# Reshaping a minibinder for NAD(P)H-dependent oxidoreductase subunit E

The surface our binder covered was a mostly helical patch of NAD(P)H-dependent oxidoreductase subunit E from Pseudomonadota, where aromatic and methionine side chains lay among scattered charges. Every structure and outcome you will meet here was computed, and none was measured.

The target sequence: MQTDQTPVAAPAVRPFDADAVRTRAEALKHLDGALMPILHDLQETYGYIDEAALPIIADVLNLTRAEVHGVVSFYHDFRRMPGGR

The starting minibinder, 92 residues long and our first lead: HHRNPDHFDLEYNIKLLEEAADEIRKEDPEFGDQVLELGKEFAEAMAELVERNPGVDPDRANKLFEKLLATILAGYMSAGDIKWLIEQLREQ

Folding the sequences together gives this model.
């Protein structure tokens, strides 16, 4: 009888990758209003916005960490408003 | 909320928006005008969303609009960010 060693599928959650986050932010930074698209991209890619990403985004966009944190707070409320997404 | 919170209070939220735009114009007249225009579009999109979607909590929608204005006044958002948000609302 085969042992119950069926490989477990890889978890859906990606580990944080600072270089990947920087590369993605750099790709979007020239957009008019890049911050919302960057945050949305991270949310869709990782399922959450890692606190470690905020200083990277701030550096790429020349914003303070407080500014990025404030917009992240708004973004989370915005996502939850239309029907609880 | 000092008004009836069972709907998106468009009149009250436009008044808040006008006050925010006036503050912004003091240092950036062009951006203040953009905020007024885009904020009205956002408010109208939000009012429409609340009207046609019984699952959306009107109190939450009113509070989100106030938070939008506070975030803009703090200098955290550009006109492009506001446009992006309007687009997302209209795609619902």
């Amino acid at each position: 009888m085969q042992t119950d060693q069926t490989p477990v599928a890889a978890p859906a959650v990606r580990p944080f990758d600072a270089d990947a986050v920087r590369t993605r932010a750099e790709a979007l930074k020239h957009l008019d209003g890049a911050l919302m698209p960057i945050l949305h991209d991270l949310q869709e890619t990782y399922g959450y916005i890692d606190e470690a990403a905020l200083p990277i985004i701030a550096d790429v966009l020349n914003l303070t960490r407080a500014e990025v944190h404030g917009v992240v707070s708004f973004y989370h409320d915005f996502r939850r408003m239309p029907g609880g997404r | 909320h000092h008004r009836n919170p069972d709907h998106f209070d468009l009149e009250y939220n436009i008044k808040l928006l006008e006050e925010a735009a006036d503050e912004i114009r003091k240092e950036d007249p062009e951006f203040g005008d953009q905020v007024l225009e885009l904020g009205k579009e956002f408010a109208e999109a939000m009012a429409e969303l609340v009207e046609r979607n019984p699952g959306v909590d009107p109190d939450r929608a009113n509070k989100l609009f106030e938070k939008l204005l506070a975030t803009i006044l703090a200098g955290y958002m550009s006109a492009g960010d506001i446009k992006w948000l309007i687009e997302q609302l209209r795609e619902q």

Each trial made two changes to the current lead, the best design up to that point.

## Trial 1: L49I and L64M

With L49I and L64M built in, the target was predicted to find the binder a far looser partner. In helix 2, isoleucine gave up L49's contact with target M81. In helix 3, methionine kept L64's contacts with target F74, F78 and M81 but lost D77. Both remained hydrophobic, so shape may have mattered.

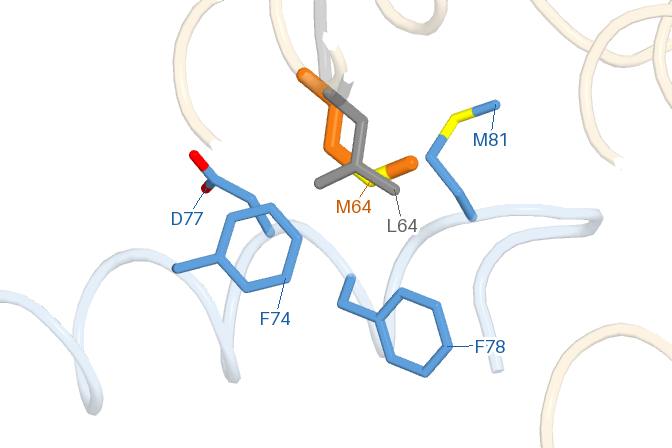
L64M beside target F74, D77, F78 and M81, with the old side chain gray, the new one orange and target residues blue. Dashes in these pictures mark polar contacts in a single prediction; the text goes by what most predictions agree on, which may be fewer bonds.

## Trial 2: T71F and G80P

T71F and G80P likely made a much looser binder. In helix 3, phenylalanine settled against target G70 and F74, while proline in helix 4 met target D32 and G33. Both touched more than their predecessors, but binder K67 stopped resting against target S73. Crowding or helix strain may have outweighed the gains.

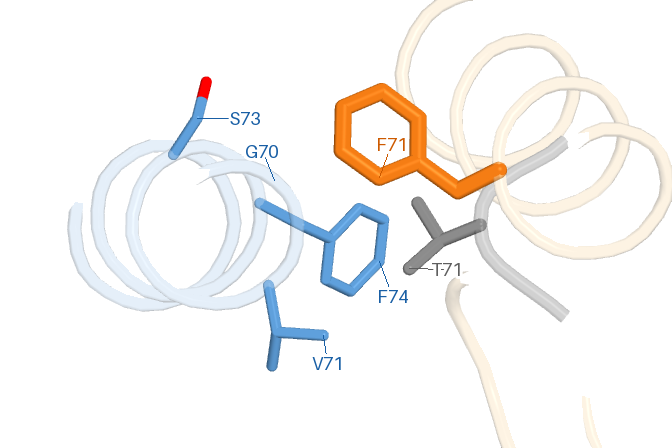
T71F with target G70, V71, S73 and F74.

## Trial 3: M46Y and A61H

Predicted binding after M46Y and A61H deteriorated sharply, and the binder could not be placed reliably. M46 in helix 2 had lain against target M81, while A61 in helix 3 had no lasting target contact. Either bulkier ring might have fitted poorly.

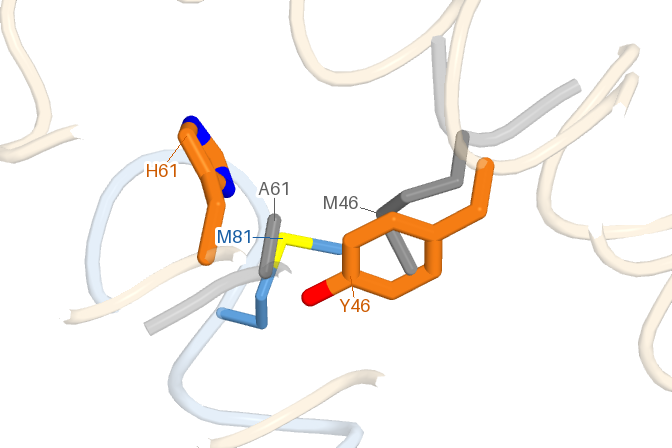
M46Y and A61H near target M81, overlaid on the earlier design's pose.

## Trial 4: R60A and M77W

The R60A and M77W variant presumably bound far more weakly than the current lead, and its position was uncertain. Alanine removed a positive charge in helix 3 near target R80, ordinarily a relief. Tryptophan, however, may have been too large for the loop site where binder M77 met target M36 and F74.

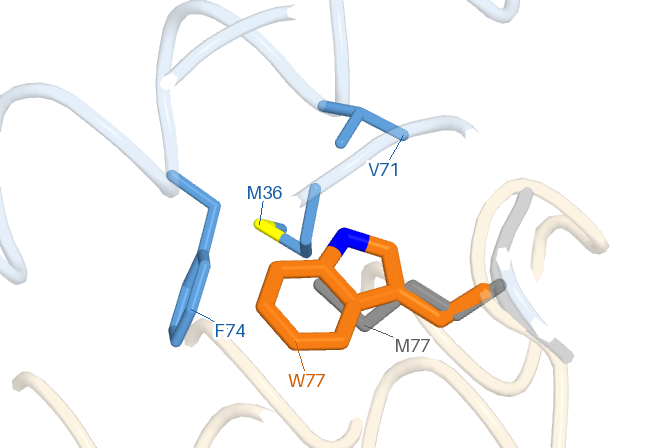
M77W with target M36, V71 and F74, overlaid on the earlier design's pose.

## Trial 5: M77R and L85V

For M77R and L85V, the prediction was a large loss of affinity, with no trustworthy pose. Arginine brought charge to that same oily site. Valine shortened L85 in helix 4, which had reached target M36, F74 and F78. Either could have weakened the hydrophobic center.

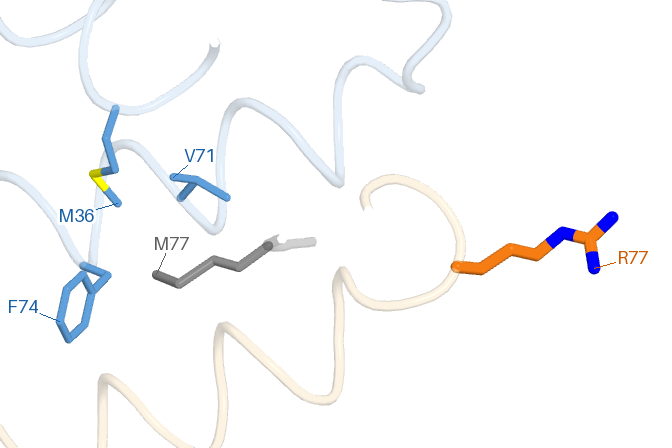
M77R with target M36, V71 and F74, overlaid on the earlier design's pose.

## Trial 6: D81Q and Q88K

The thing to know about D81Q and Q88K is that they strengthened the predicted interaction, making this the current lead. In helix 4, glutamine stayed against target G33 and M36, though aspartate's hydrogen bond to the M36 backbone disappeared. Lysine kept Q88's contact with target F78, and binder R60 no longer crowded target R80's charge. A neutral residue 81 may have been easier to bury, but neither change was tested alone.

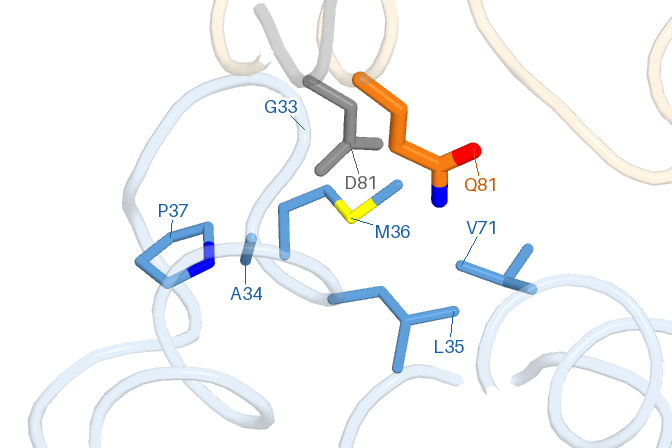
D81Q with target G33, L35, M36, P37 and V71.

## Trial 7: V56N and K88N

Given V56N and K88N, the target was expected to find an essentially unchanged partner, so the lead stayed. Loop residue V56 had only grazed target M81 and R85, whereas asparagine leaned on P82. Binder N88 still touched target F78, and K67 gained a hydrogen bond to the target's S73 backbone. Both sites seemed to tolerate a small amide.

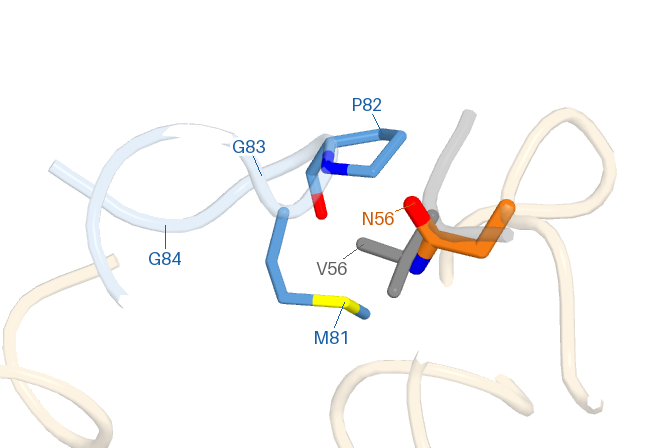
V56N with target M81, P82, G83 and G84.

## Trial 8: K67Y and K83E

K67Y and K83E likely loosened binding greatly, leaving no dependable pose. K67 in helix 3 had lain along target F74, hydrogen-bonded to S73 and formed a salt bridge with D77, which tyrosine could not reproduce. In helix 4, glutamate replaced a lysine that had brushed target D32, possibly adding repulsion.

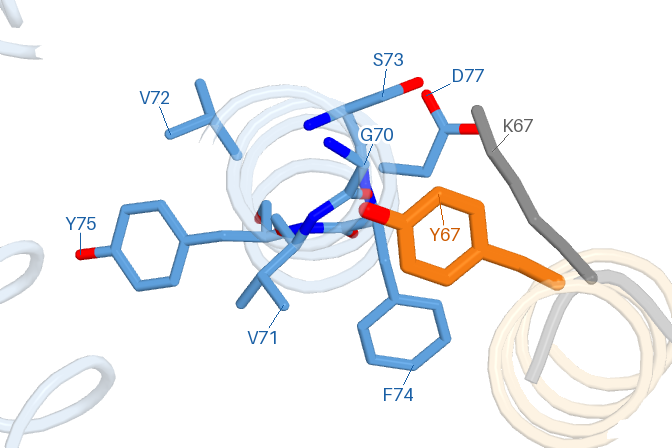
K67Y with target S73, F74 and D77, overlaid on the earlier design's pose.

## Trial 9: R60E and E87R

Modelled binding after R60E and E87R improved, and this became the current lead. Binder R60 had been hydrogen-bonded to the backbone of target R80, yet neither new residue held a steady target contact, nor had E87 in helix 4. Elsewhere, binder L49 gained target P82, V56 gained M81, and K67 bonded to the S73 backbone. Perhaps removing positive charge near target R80 let the binder settle, though the pair shared the credit.

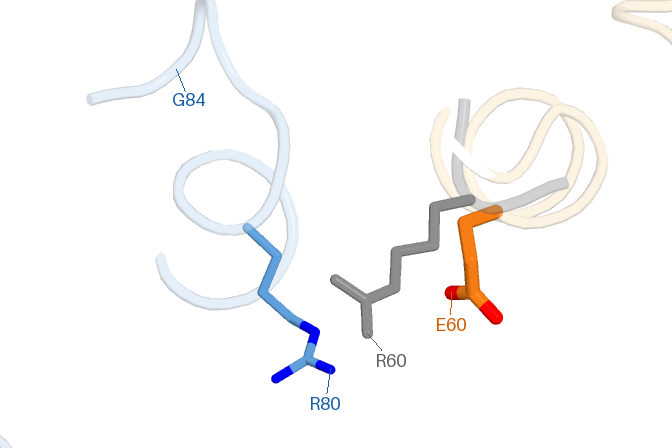
R60E with target R80 and G84.

## Trial 10: L49V and L64F

The L49V and L64F variant presumably bound much more weakly than the current lead. Valine lost L49's contact with target P82. Phenylalanine kept L64's partners and added target M81, and binder Q92 reached G83. But binder F42 left target F78, V56 left M81, and K67 lost its backbone bond, suggesting that the interface had shifted.

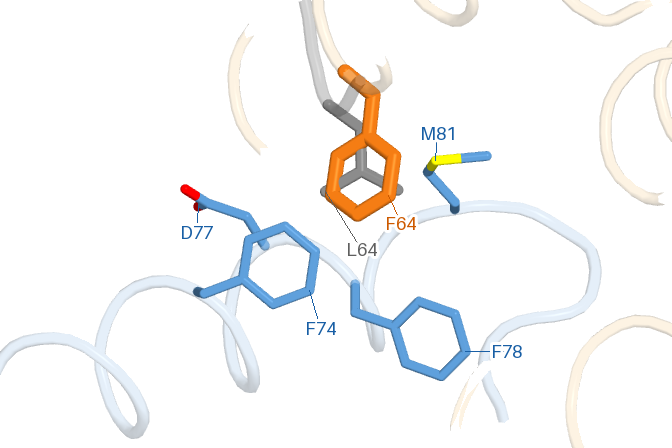
L64F with target F74, D77, F78 and M81.

## Trial 11: L64F and M77D

For L64F and M77D, the forecast was a steep drop in affinity. Binder M77 had nestled against target V71 and F74, while aspartate merely skimmed V71, a poor match for oily surroundings. F64 again reached target M81 and binder W84 gained F78, but V56 lost M81 and K67 lost part of its hold on S73. Those last losses echoed trial 10, casting suspicion on the shared phenylalanine.

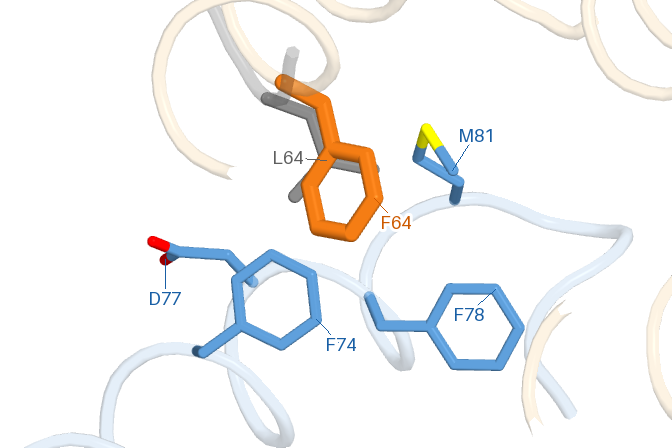
L64F with target F74, D77, F78 and M81.

## Trial 12: F42P and K67E

The point about F42P and K67E is that they greatly weakened the predicted interaction, leaving the pose unresolved. Proline removed a ring that had touched target F78 and may have disrupted helix 2. Glutamate reversed the charge that had paired with target D77.

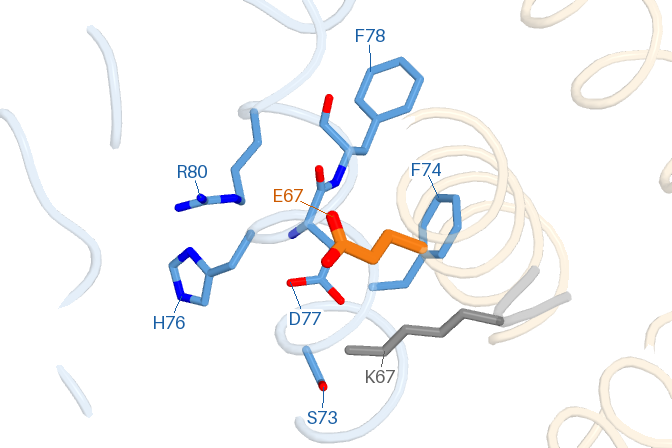
K67E with target S73, F74 and D77, overlaid on the earlier design's pose.

## Trial 13: L64Q and L89E

With L64Q and L89E, the target was predicted to meet a far looser partner. Glutamine traded L64's packing against target D77 for a backbone hydrogen bond and reached M81. In helix 4, L89 had covered target F78 and G83, but glutamate only grazed F78 and P82. Polar groups probably suited this aromatic patch poorly.

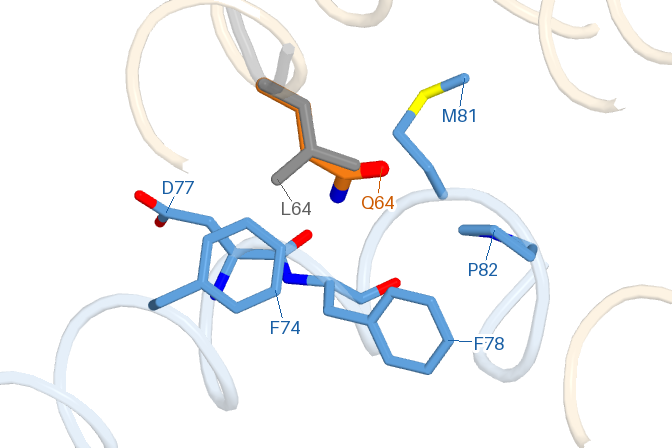
L64Q with target F74, D77, F78, M81 and P82.

## Trial 14: V56S and K83N

V56S and K83N likely made the binder neither tighter nor looser, and were not kept. Serine gave up valine's hold on target M81 and P82, only brushing the latter, while asparagine lost lysine's faint touch on target D32. Binder L49 picked up target G83. These edge contacts seemed dispensable.

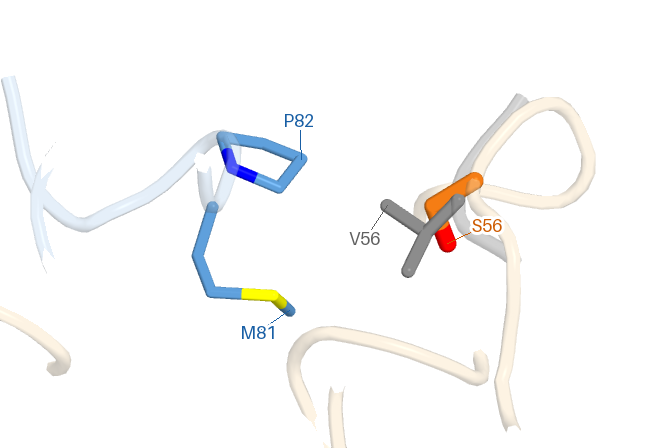
V56S with target M81 and P82.

## Trial 15: K67N and K88T

Computed binding after K67N and K88T deteriorated. Binder N67 touched target F74 and hydrogen-bonded to D77, but lost the salt bridge and every S73 contact. In the current lead, K88 had hydrogen-bonded to target H40 and touched F78, and threonine kept only F78. The lysines' reach was probably missed.

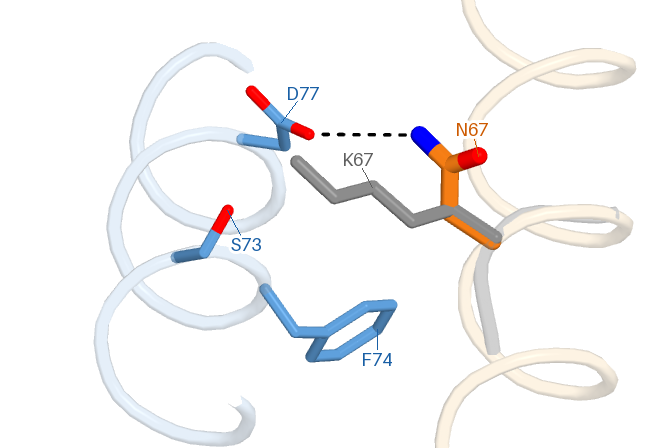
K67N with target S73, F74 and D77.

## Trial 16: A74K and Q81M

The A74K and Q81M variant presumably bound on par with the current lead, which stayed. Binder position 74, in helix 3, had no steady target contact either way. Methionine kept glutamine's contacts with target G33 and M36 and added L35 and V71, while binder M77 regained M36. The contacts did not explain why this brought no gain.

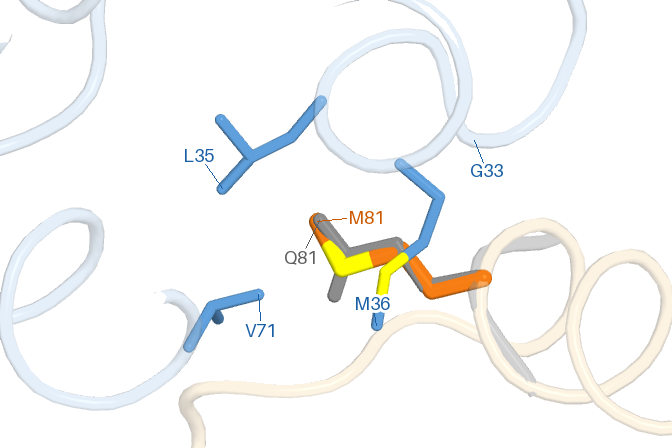
Q81M with target G33, L35, M36 and V71.

## Trial 17: Q81M and K88R

For Q81M and K88R, the prediction was no real change in affinity, and again the lead stayed. Methionine added target L35. Arginine kept target F78 but exchanged lysine's hydrogen bond to H40 for one to the R85 backbone, perhaps an even trade.

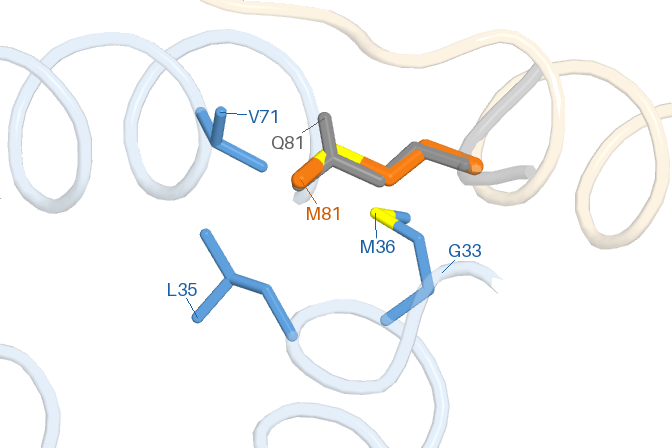
Q81M with target G33, L35, M36 and V71.

## Trial 18: K67E and G80E

What matters about K67E and G80E is that they weakened the predicted interaction. Binder E67 still touched target F74 and D77, but lost its bonds to S73 and faced D77 with a like charge. Binder E80 pressed against target D32, probably adding a second repulsion. The loss was milder than in trial 12, hinting that F42P had done harm of its own.

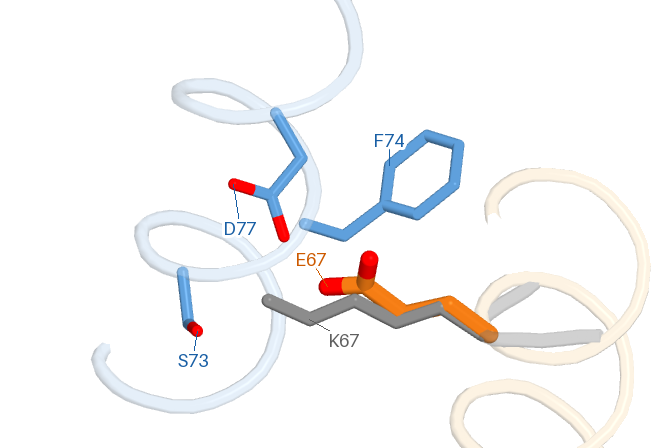
K67E with target S73, F74 and D77.

## What this target wants from a binder

The best design came from trial 9 and carried R60E, D81Q, E87R and Q88K. It was predicted to bind far better than the start, with a confidently modelled interface.

The final sequence: HHRNPDHFDLEYNIKLLEEAADEIRKEDPEFGDQVLELGKEFAEAMAELVERNPGVDPDEANKLFEKLLATILAGYMSAGQIKWLIRKLREQ

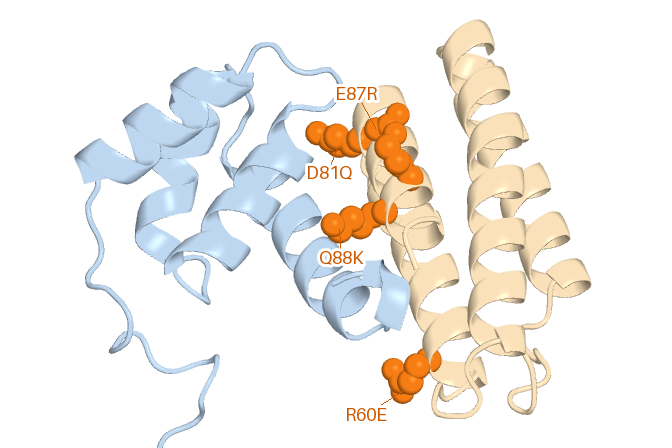
The final complex, with the target pale blue, the binder pale orange and side chains that differ from the start as orange spheres.

Because changes came in pairs, lessons about single positions remain inferences. The predictions favored a closely fitted hydrophobic center over target F74 and F78, supplied by binder F42, L64, L68, M77, L85 and L89. Every variant replacing L64 or M77 fared far worse. Around that center, binder M46 and L49 covered target M81 and P82, W84 covered M36, P37 and H40, and Y76 covered A66, E67 and G70, although the last two binder residues were never varied.

The predictions also favored lysine at binder position 67, long enough to lie along target F74 and bond to both S73 and D77. Position 81 did well with neutral glutamine or methionine, and glutamate at 60 with arginine at 87 helped as a pair. Position 88 accepted lysine, arginine or asparagine, and 56 tolerated small polar residues.

The predictions argued against extra bulk, shortened side chains or charge in the hydrophobic center, prolines in the helices, and acidic residues facing target D77 or D32.